Scientist: The target is a DUF2505 domain-containing protein from Geodermatophilaceae: MAIDFSASYPAPPDAVLALLTDEAFLRDRAAALGGQAEEVTVTGQVSTVRLAAPTAGIPTVFARFVGSSVAVVERTTWTPDGAGHRGALDVRAEVFGRTVQVTGERLLTPAADGTRSTVTGTARVDAPLIGRQAEGAVSELVAVVLRREDELLRRRLG

The starting design is an 83-residue minibinder: NDPNSPRARFDRFITGLILLGLDIGLSGEDKAEILRFAIRFFRDRGREDLARIASEMLRAARDPGAEDPYYRLLARLADRIDQ

Computed backbone of the complex, before any changes:
């Protein structure tokens, strides 16, 4: 499994879900990552976030091909899962005119005094010869994102 | 020597960008630009083995008849990166 991240929160699964589908929180999350949410839509149990992720700090040889920011679209589809929730994750970005995709799920399950959150997933790049290495690079970025999200969730949930 | 240091994570990320740029069908001139960067990047990190493969790729990228050797070298480069 290329992506595997776990955390616990002192709030019930419904409260964690409410925050993960809250427009203000989703915009704060984008800003905490150095980006800016350009669009946030929450319809029923589907959230969609389009953000511009800055490319400052990458070598200038890549700037012409990636630009000053990368558009990232994150869609999460939530369904009930027992006393908890399952979020199907689909994150897409274009780099060098190619789609980079992360798919997976977040499980919010009841725990003794709150919620256990687990995120699992895989990255895919349309590059069969170098897919493992490209997948690894994307997975490193996802780990940073999830850690920053965890810090925000902890501040909001207690 | 810490695989989770910020430097090590950054290097793996940049290595991924190099590989993606070399695989996606850019012009030979654009590939050459990336390959010249990659050669310096690998040498600066003590990976002369990777720099030599990248140098061979640079010659192949400039030769219209060397498309198959180019992608064979790319596969070899990708395989060597974790060694």
């Amino acid at each position: 499994m290329a992506i595997d991240f776990s955390a616990s929160y002192p709030a019930p699964p419904d409260a964690v879900l409410a925050l993960l589908t809250d427009e203000a929180f989703l915009r704060d999350r984008a800003a905490a990552l150095g980006g800016q949410a350009e669009e946030v839509t929450v319809t029923g149990q589907v959230s969609t976030v389009r953000l511009a992720a800055p490319t400052a700090g990458i070598p200038t040889v890549f700037a012409r091909f990636v630009g000053s920011s990368v558009a990232v679209v994150e869609r999460t589809t939530w369904t009930p899962d027992g006393a908890g929730h399952r979020g199907a994750l689909d994150v897409r970005a274009e780099v060098f005119g190619r789609t980079v995709q992360v798919t997976g799920e977040r499980l919010l399950t009841p725990a003794a005094d709150g919620t256990r959150s687990t995120v699992t997933g895989t990255a895919r790049v349309d590059a069969p010869l170098i897919g493992r290495q490209a997948e690894g690079a994307v997975s490193e970025l996802v780990a940073v994102v999830l850690r920053r999200e965890d810090e925000l969730l902890r501040r909001r949930l207690g | 020597n810490d695989p989770n240091s910020p430097r090590a994570r950054f290097d793996r990320f940049i290595t991924g960008l190099i590989l993606l740029g070399l695989d996606i069908g850019l012009s030979g001139e654009d590939k050459a630009e990336i390959l010249r960067f990659a050669i310096r990047f690998f040498r600066d990190r003590g990976r002369e083995d990777l720099a030599r493969i990248a140098s061979e790729m640079l010659r192949a990228a400039r030769d219209p008849g060397a498309e198959d050797p180019y992608y064979r070298l790319l596969a070899r480069l990708a395989d060597r990166i974790d060694q």

Where do they meet?

Colleague: Binder helices 1, 2 and 4 cover a hydrophobic surface that includes the target's Phe62, Phe65, Phe96 and Ile130, bordered by its Arg64, Arg98 and Glu140. All the structures and binding effects we discuss are computed, not measured.

Scientist: In binder helix 1, Ile14 rests against target Pro59. Does changing isoleucine 14 to threonine make a poorer binder?

Colleague: No, it is predicted to be equivalent. Threonine only grazes target Pro59 and Phe62, but binder Phe10 now meets that proline, perhaps compensating.

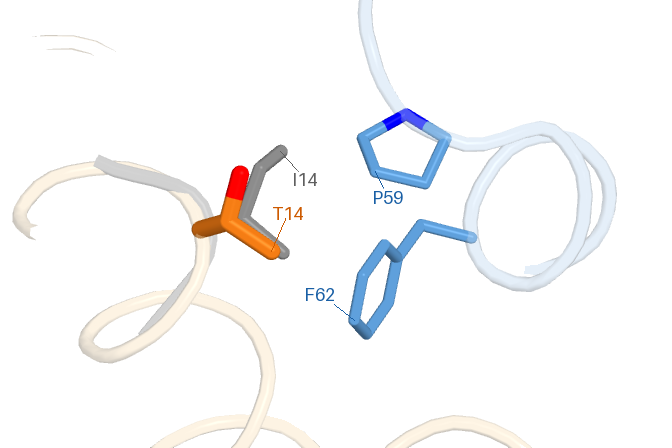
Isoleucine 14 to threonine near target Pro59 and Phe62, with the old side chain gray, the new one orange and target residues blue. The close-ups each come from a single predicted structure, whose polar contacts are dashed; the discussion ignores those that don't recur across predictions.

Scientist: Binder Leu20, in helix 1, touches target Val95 and Phe96. Would leucine 20 to arginine leave binding unaffected?

Colleague: No, predicted binding drops. Arginine lies against target Phe96, Arg98 and Ile130, and binder Ile24 loses contact with Arg98. Placing a positive charge beside another, in hydrophobic surroundings, is the likely cost.

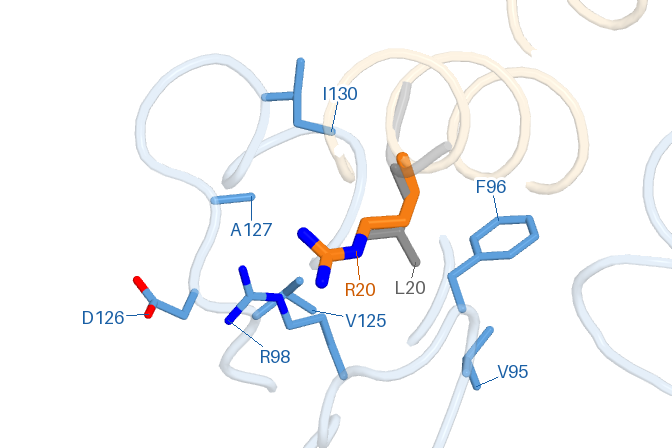
Leucine 20 to arginine, with target Val95, Phe96, Arg98 and Ile130.

Scientist: In binder helix 2, Glu33 touches target Val61 and forms a salt bridge with Arg64. Is glutamate 33 to leucine worth pursuing?

Colleague: Not for binding, which is modelled as unchanged. Leucine leans on target Arg64, so nonpolar contact may offset the lost bridge.

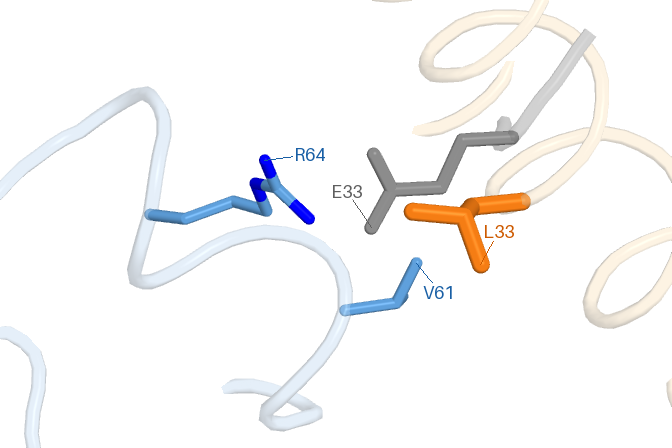
Glutamate 33 to leucine, with target Val61 and Arg64.

Scientist: Binder Ala75, in helix 4, just brushes target Leu129. Is the alanine 75 to glutamate variant a poorer binder?

Colleague: No, an equivalent one in the predictions. The longer side chain makes fuller contact with target Leu129, apparently too little gain to matter.

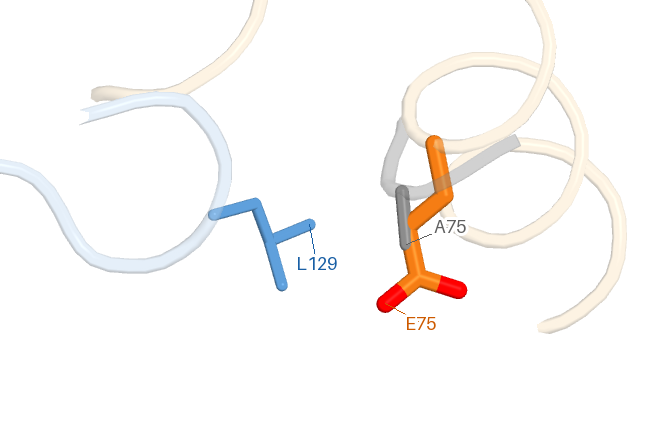
Alanine 75 to glutamate, with target Leu129.

Scientist: Back to binder Glu33, beside target Val61 and Arg64. Would glutamate 33 to aspartate leave binding unaffected?

Colleague: Yes, essentially, as computed. Aspartate keeps the salt bridge but loses target Val61, while binder Asp82 gains a hydrogen bond to target Gln133. Position 33 seems tolerant.

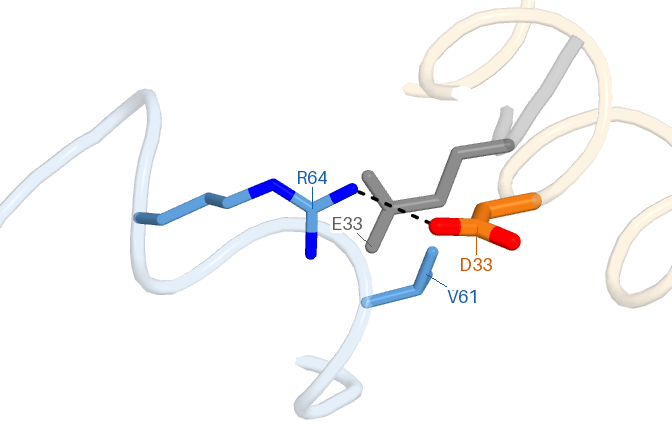
Glutamate 33 to aspartate, with target Val61 and Arg64.

Scientist: Binder Gly16, in helix 1, scarcely reaches target Ala137. Is glycine 16 to alanine worth pursuing?

Colleague: Yes, it is predicted to bind better and becomes the running best. Alanine lightly touches target Gln133, Ala134 and Ala137. Its methyl group probably fills a small gap, and alanine also favors a helix more than flexible glycine does.

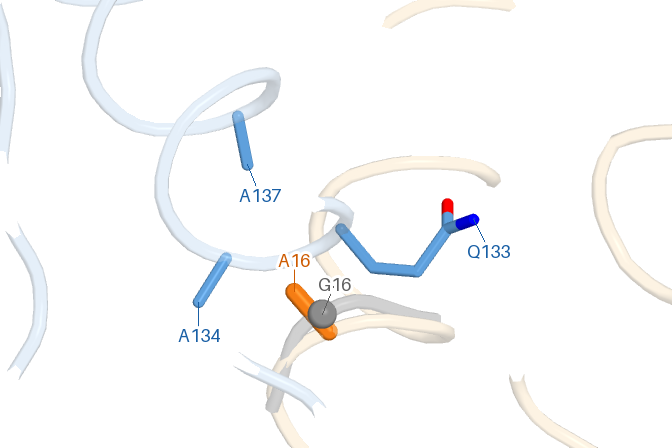
Glycine 16 to alanine, with target Gln133, Ala134 and Ala137.

Scientist: With Ala16 in place, binder Ile14 still meets target Pro59. Is isoleucine 14 to threonine poorer than this running best?

Colleague: No, predicted binding is again equivalent. Threonine only skims target Pro59 and Phe62, suggesting that close packing here is dispensable.

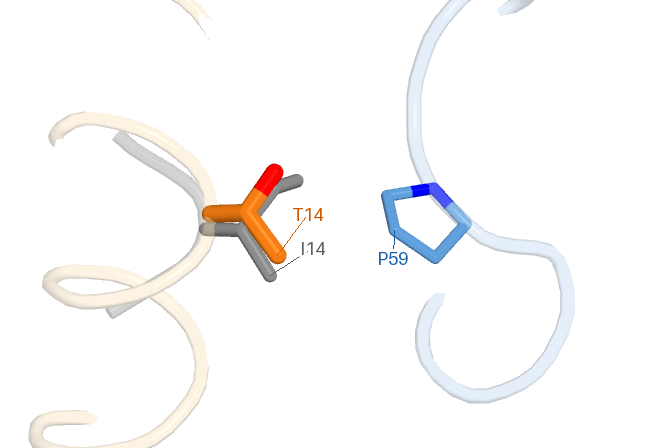
Isoleucine 14 to threonine, with target Pro59.

Scientist: Binder Phe13, in helix 1, lies against target Ile58 and Leu141. Would phenylalanine 13 to leucine leave binding unaffected?

Colleague: Yes, that is the prediction. Leucine makes only glancing contact with target Ala137 and Leu141, so the ring seems to contribute little.

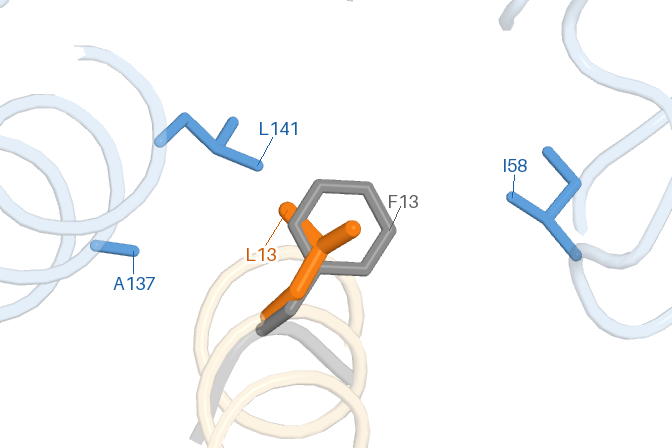
Phenylalanine 13 to leucine, with target Ile58, Ala137 and Leu141.

Scientist: Leu26, in a binder loop, touches target Phe65. Is leucine 26 to phenylalanine worth pursuing?

Colleague: No, it is expected to bind worse. The ring keeps target Phe65 and adds Phe96, so the contacts alone don't explain the loss. The loop may accommodate the bulk poorly.

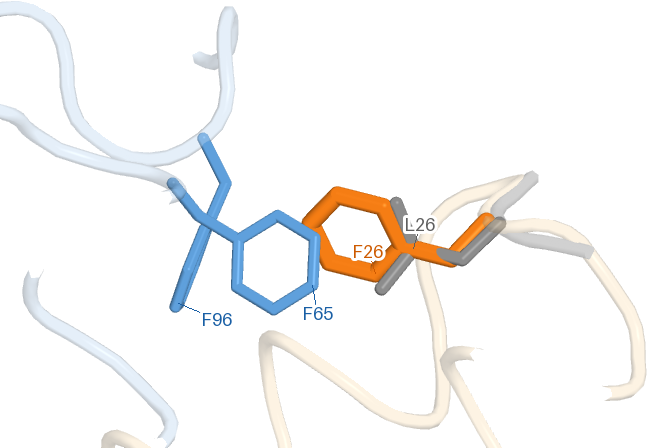
Leucine 26 to phenylalanine, with target Phe65 and Phe96.

Scientist: Binder Leu17, in helix 1, sits against target Ile58 and Phe62. Does leucine 17 to tryptophan give a poorer binder?

Colleague: Yes, poorer in the predictions. Tryptophan keeps both partners and also reaches target Val66, Val95 and Phe96. It may be crowding a space that leucine already fits.

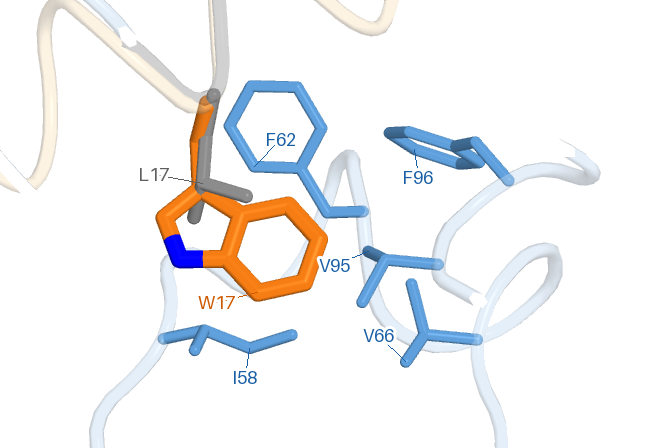
Leucine 17 to tryptophan, with target Ile58, Phe62, Val66, Val95 and Phe96.

Scientist: In binder helix 4, Leu74 contacts target Ile130. Would leucine 74 to glycine leave binding unaffected?

Colleague: No, computed binding falls. Glycine has no lasting target contact, although binder Asp23 gains hydrogen bonds to the backbone of target Leu129 and Ile130. Lost hydrophobic packing and a looser helix probably outweigh them.

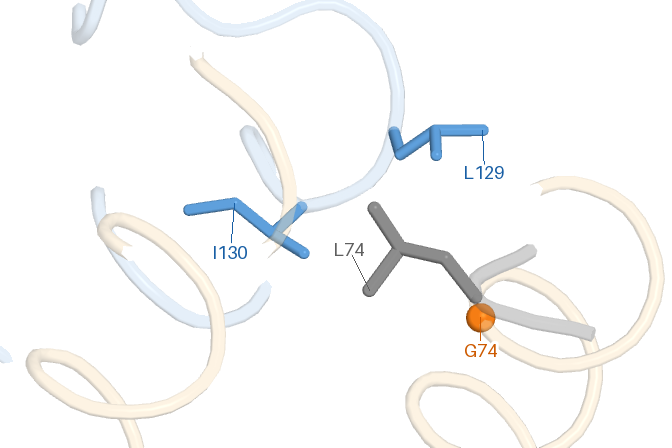
Leucine 74 to glycine, with target Leu129 and Ile130.

Scientist: Further along that helix, binder Ala78 has a backbone hydrogen bond to target Gln133. Is alanine 78 to valine worth pursuing?

Colleague: Not for binding, which is predicted to stay level. Valine gives up that bond and meets target Ile130, while binder Leu74 loses Ile130. It looks like an even trade.

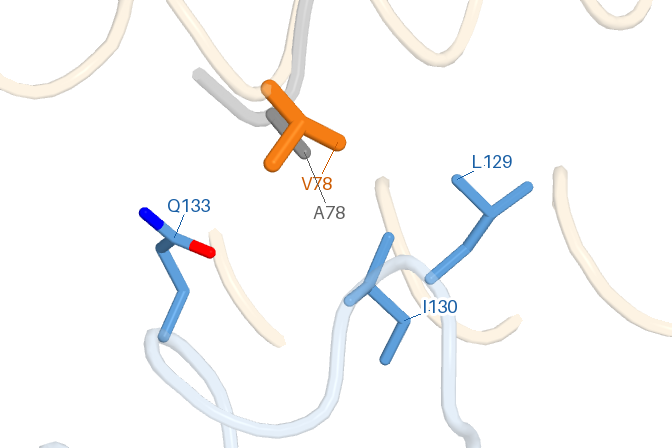
Alanine 78 to valine, with target Leu129, Ile130 and Gln133.

Scientist: Binder Leu19, in helix 1, touches target Ile130 and Gln133. Is the leucine 19 to threonine variant a poorer binder?

Colleague: No, it is modelled as equivalent. Threonine keeps only target Ile130, which binder Leu20 loses. Binder Asp23 and Ala78 gain contact with target Leu129 and Ile130 respectively, possibly balancing things.

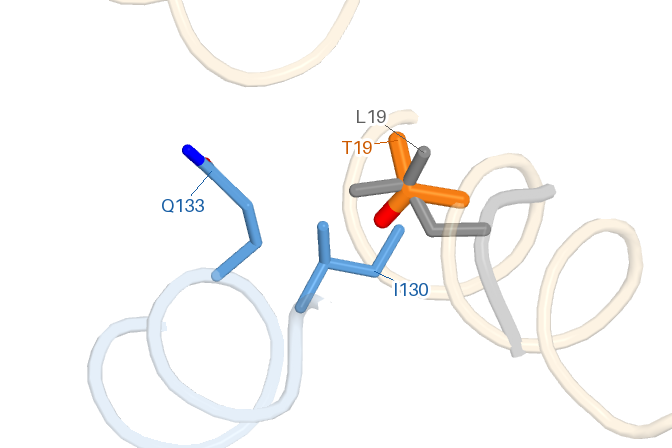
Leucine 19 to threonine, with target Ile130 and Gln133.

Scientist: In binder helix 2, Phe37 covers target Pro59, Val61 and Phe62. Would phenylalanine 37 to leucine leave binding unaffected?

Colleague: No, predicted binding drops sharply. Leucine touches the same residues, so the list of partners doesn't explain it. The broad, flat ring probably fits this patch in a way that a smaller, branched side chain cannot.

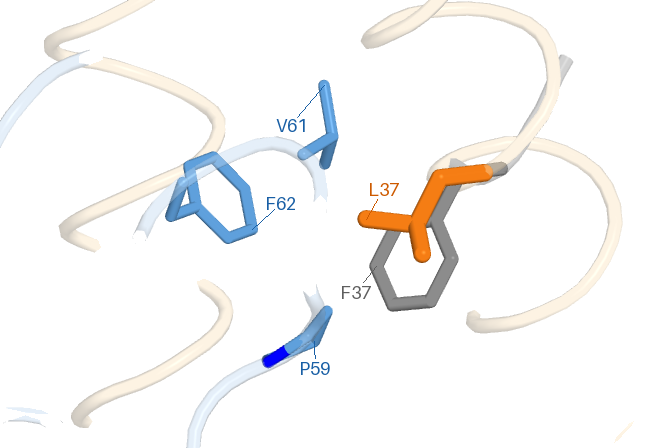
Phenylalanine 37 to leucine, with target Pro59, Val61 and Phe62.

Scientist: Binder Ile24, in helix 1, contacts target Phe96 and Arg98. Is isoleucine 24 to alanine worth pursuing?

Colleague: Yes, it is predicted to bind better, and joins Ala16 in the running best. Alanine keeps target Phe96. Binder Asp23 gains a backbone hydrogen bond with target Arg98 and binder Leu20 reaches target Ala134, though binder Ile34 loses target Phe62. The smaller side chain may let the helix settle more snugly.

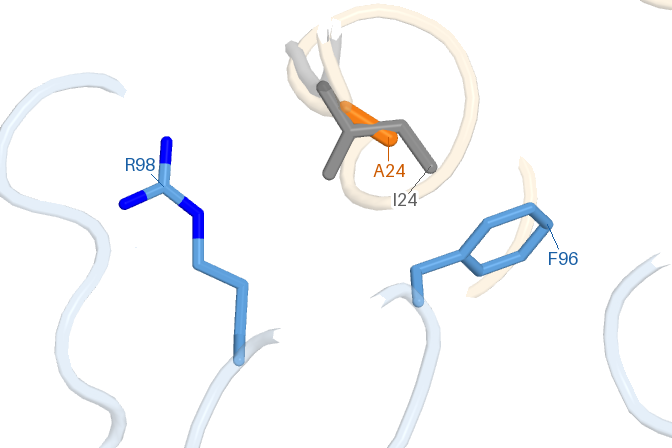
Isoleucine 24 to alanine, with target Phe96 and Arg98.

Scientist: Binder Arg9, in helix 1, now only grazes target Glu140 and Val144. Is arginine 9 to lysine poorer than the running best?

Colleague: No, their computed binding is equivalent. Lysine keeps the charge and a faint contact with target Glu140, which probably suffices at this peripheral position.

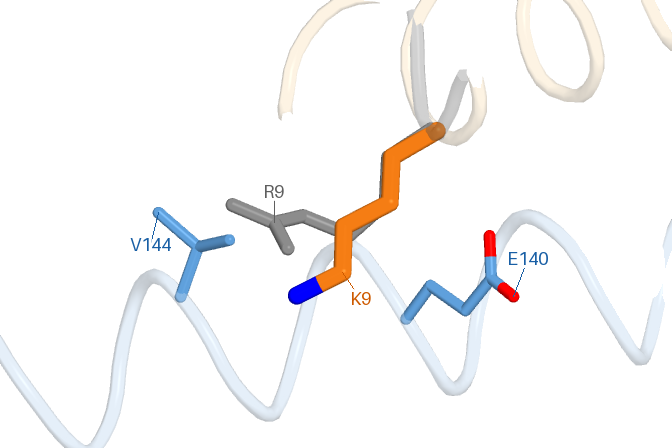
Arginine 9 to lysine, with target Glu140 and Val144.

Scientist: Binder Leu74 now rests on target Leu129 and Ile130. Would leucine 74 to tryptophan leave binding unaffected?

Colleague: No, binding is expected to drop. Tryptophan keeps both partners, but binder Arg12 and Leu20 lose packing against target Glu140 and Ala134 respectively, and binder Asp23 loses its backbone bond with target Arg98. The large ring may nudge helix 1 out of position.

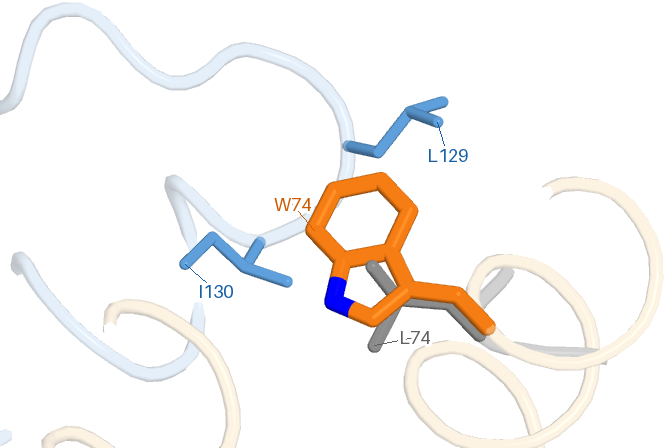
Leucine 74 to tryptophan, with target Leu129 and Ile130.

Scientist: Which design is best overall?

Colleague: The one combining glycine 16 to alanine with isoleucine 24 to alanine. It is predicted to bind far better than the start, with a confidently modelled interface. Its sequence is: NDPNSPRARFDRFITALILLGLDAGLSGEDKAEILRFAIRFFRDRGREDLARIASEMLRAARDPGAEDPYYRLLARLADRIDQ

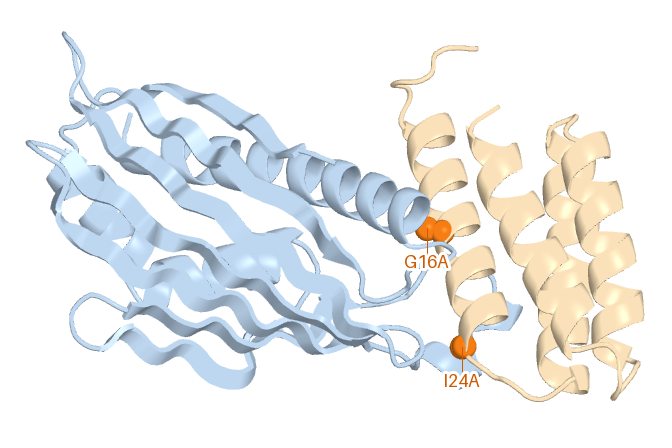
The final complex, with the target pale blue, the binder pale orange and the binder's changed side chains, Ala16 and Ala24, as orange spheres.

Scientist: So what does this target want from a binder?

Colleague: The predictions favor a hydrophobic face with carefully sized side chains. That means an aromatic ring at binder position 37, over target Pro59, Val61 and Phe62, and leucines at binder positions 17, 20, 26 and 74, against target Phe62, Phe96, Phe65 and Ile130 respectively. Alanine is favored at binder positions 16 and 24, where helix 1 seems to need a close fit.

Around that core, binder Arg12, Asp23, Asp30 and Asp82 form modelled salt bridges with target Glu140, Arg98, Arg64 and Arg132 respectively, though no variant tests them directly. Binder positions 9, 13, 14, 19, 33, 75 and 78 tolerate the changes tried.

The predictions argue against a positive charge at binder position 20, bulky rings at 17, 26 or 74, glycine at 74, and especially trading the ring at 37 for leucine. Touching more of the target does not by itself improve predicted binding; how well each side chain fits appears to matter more.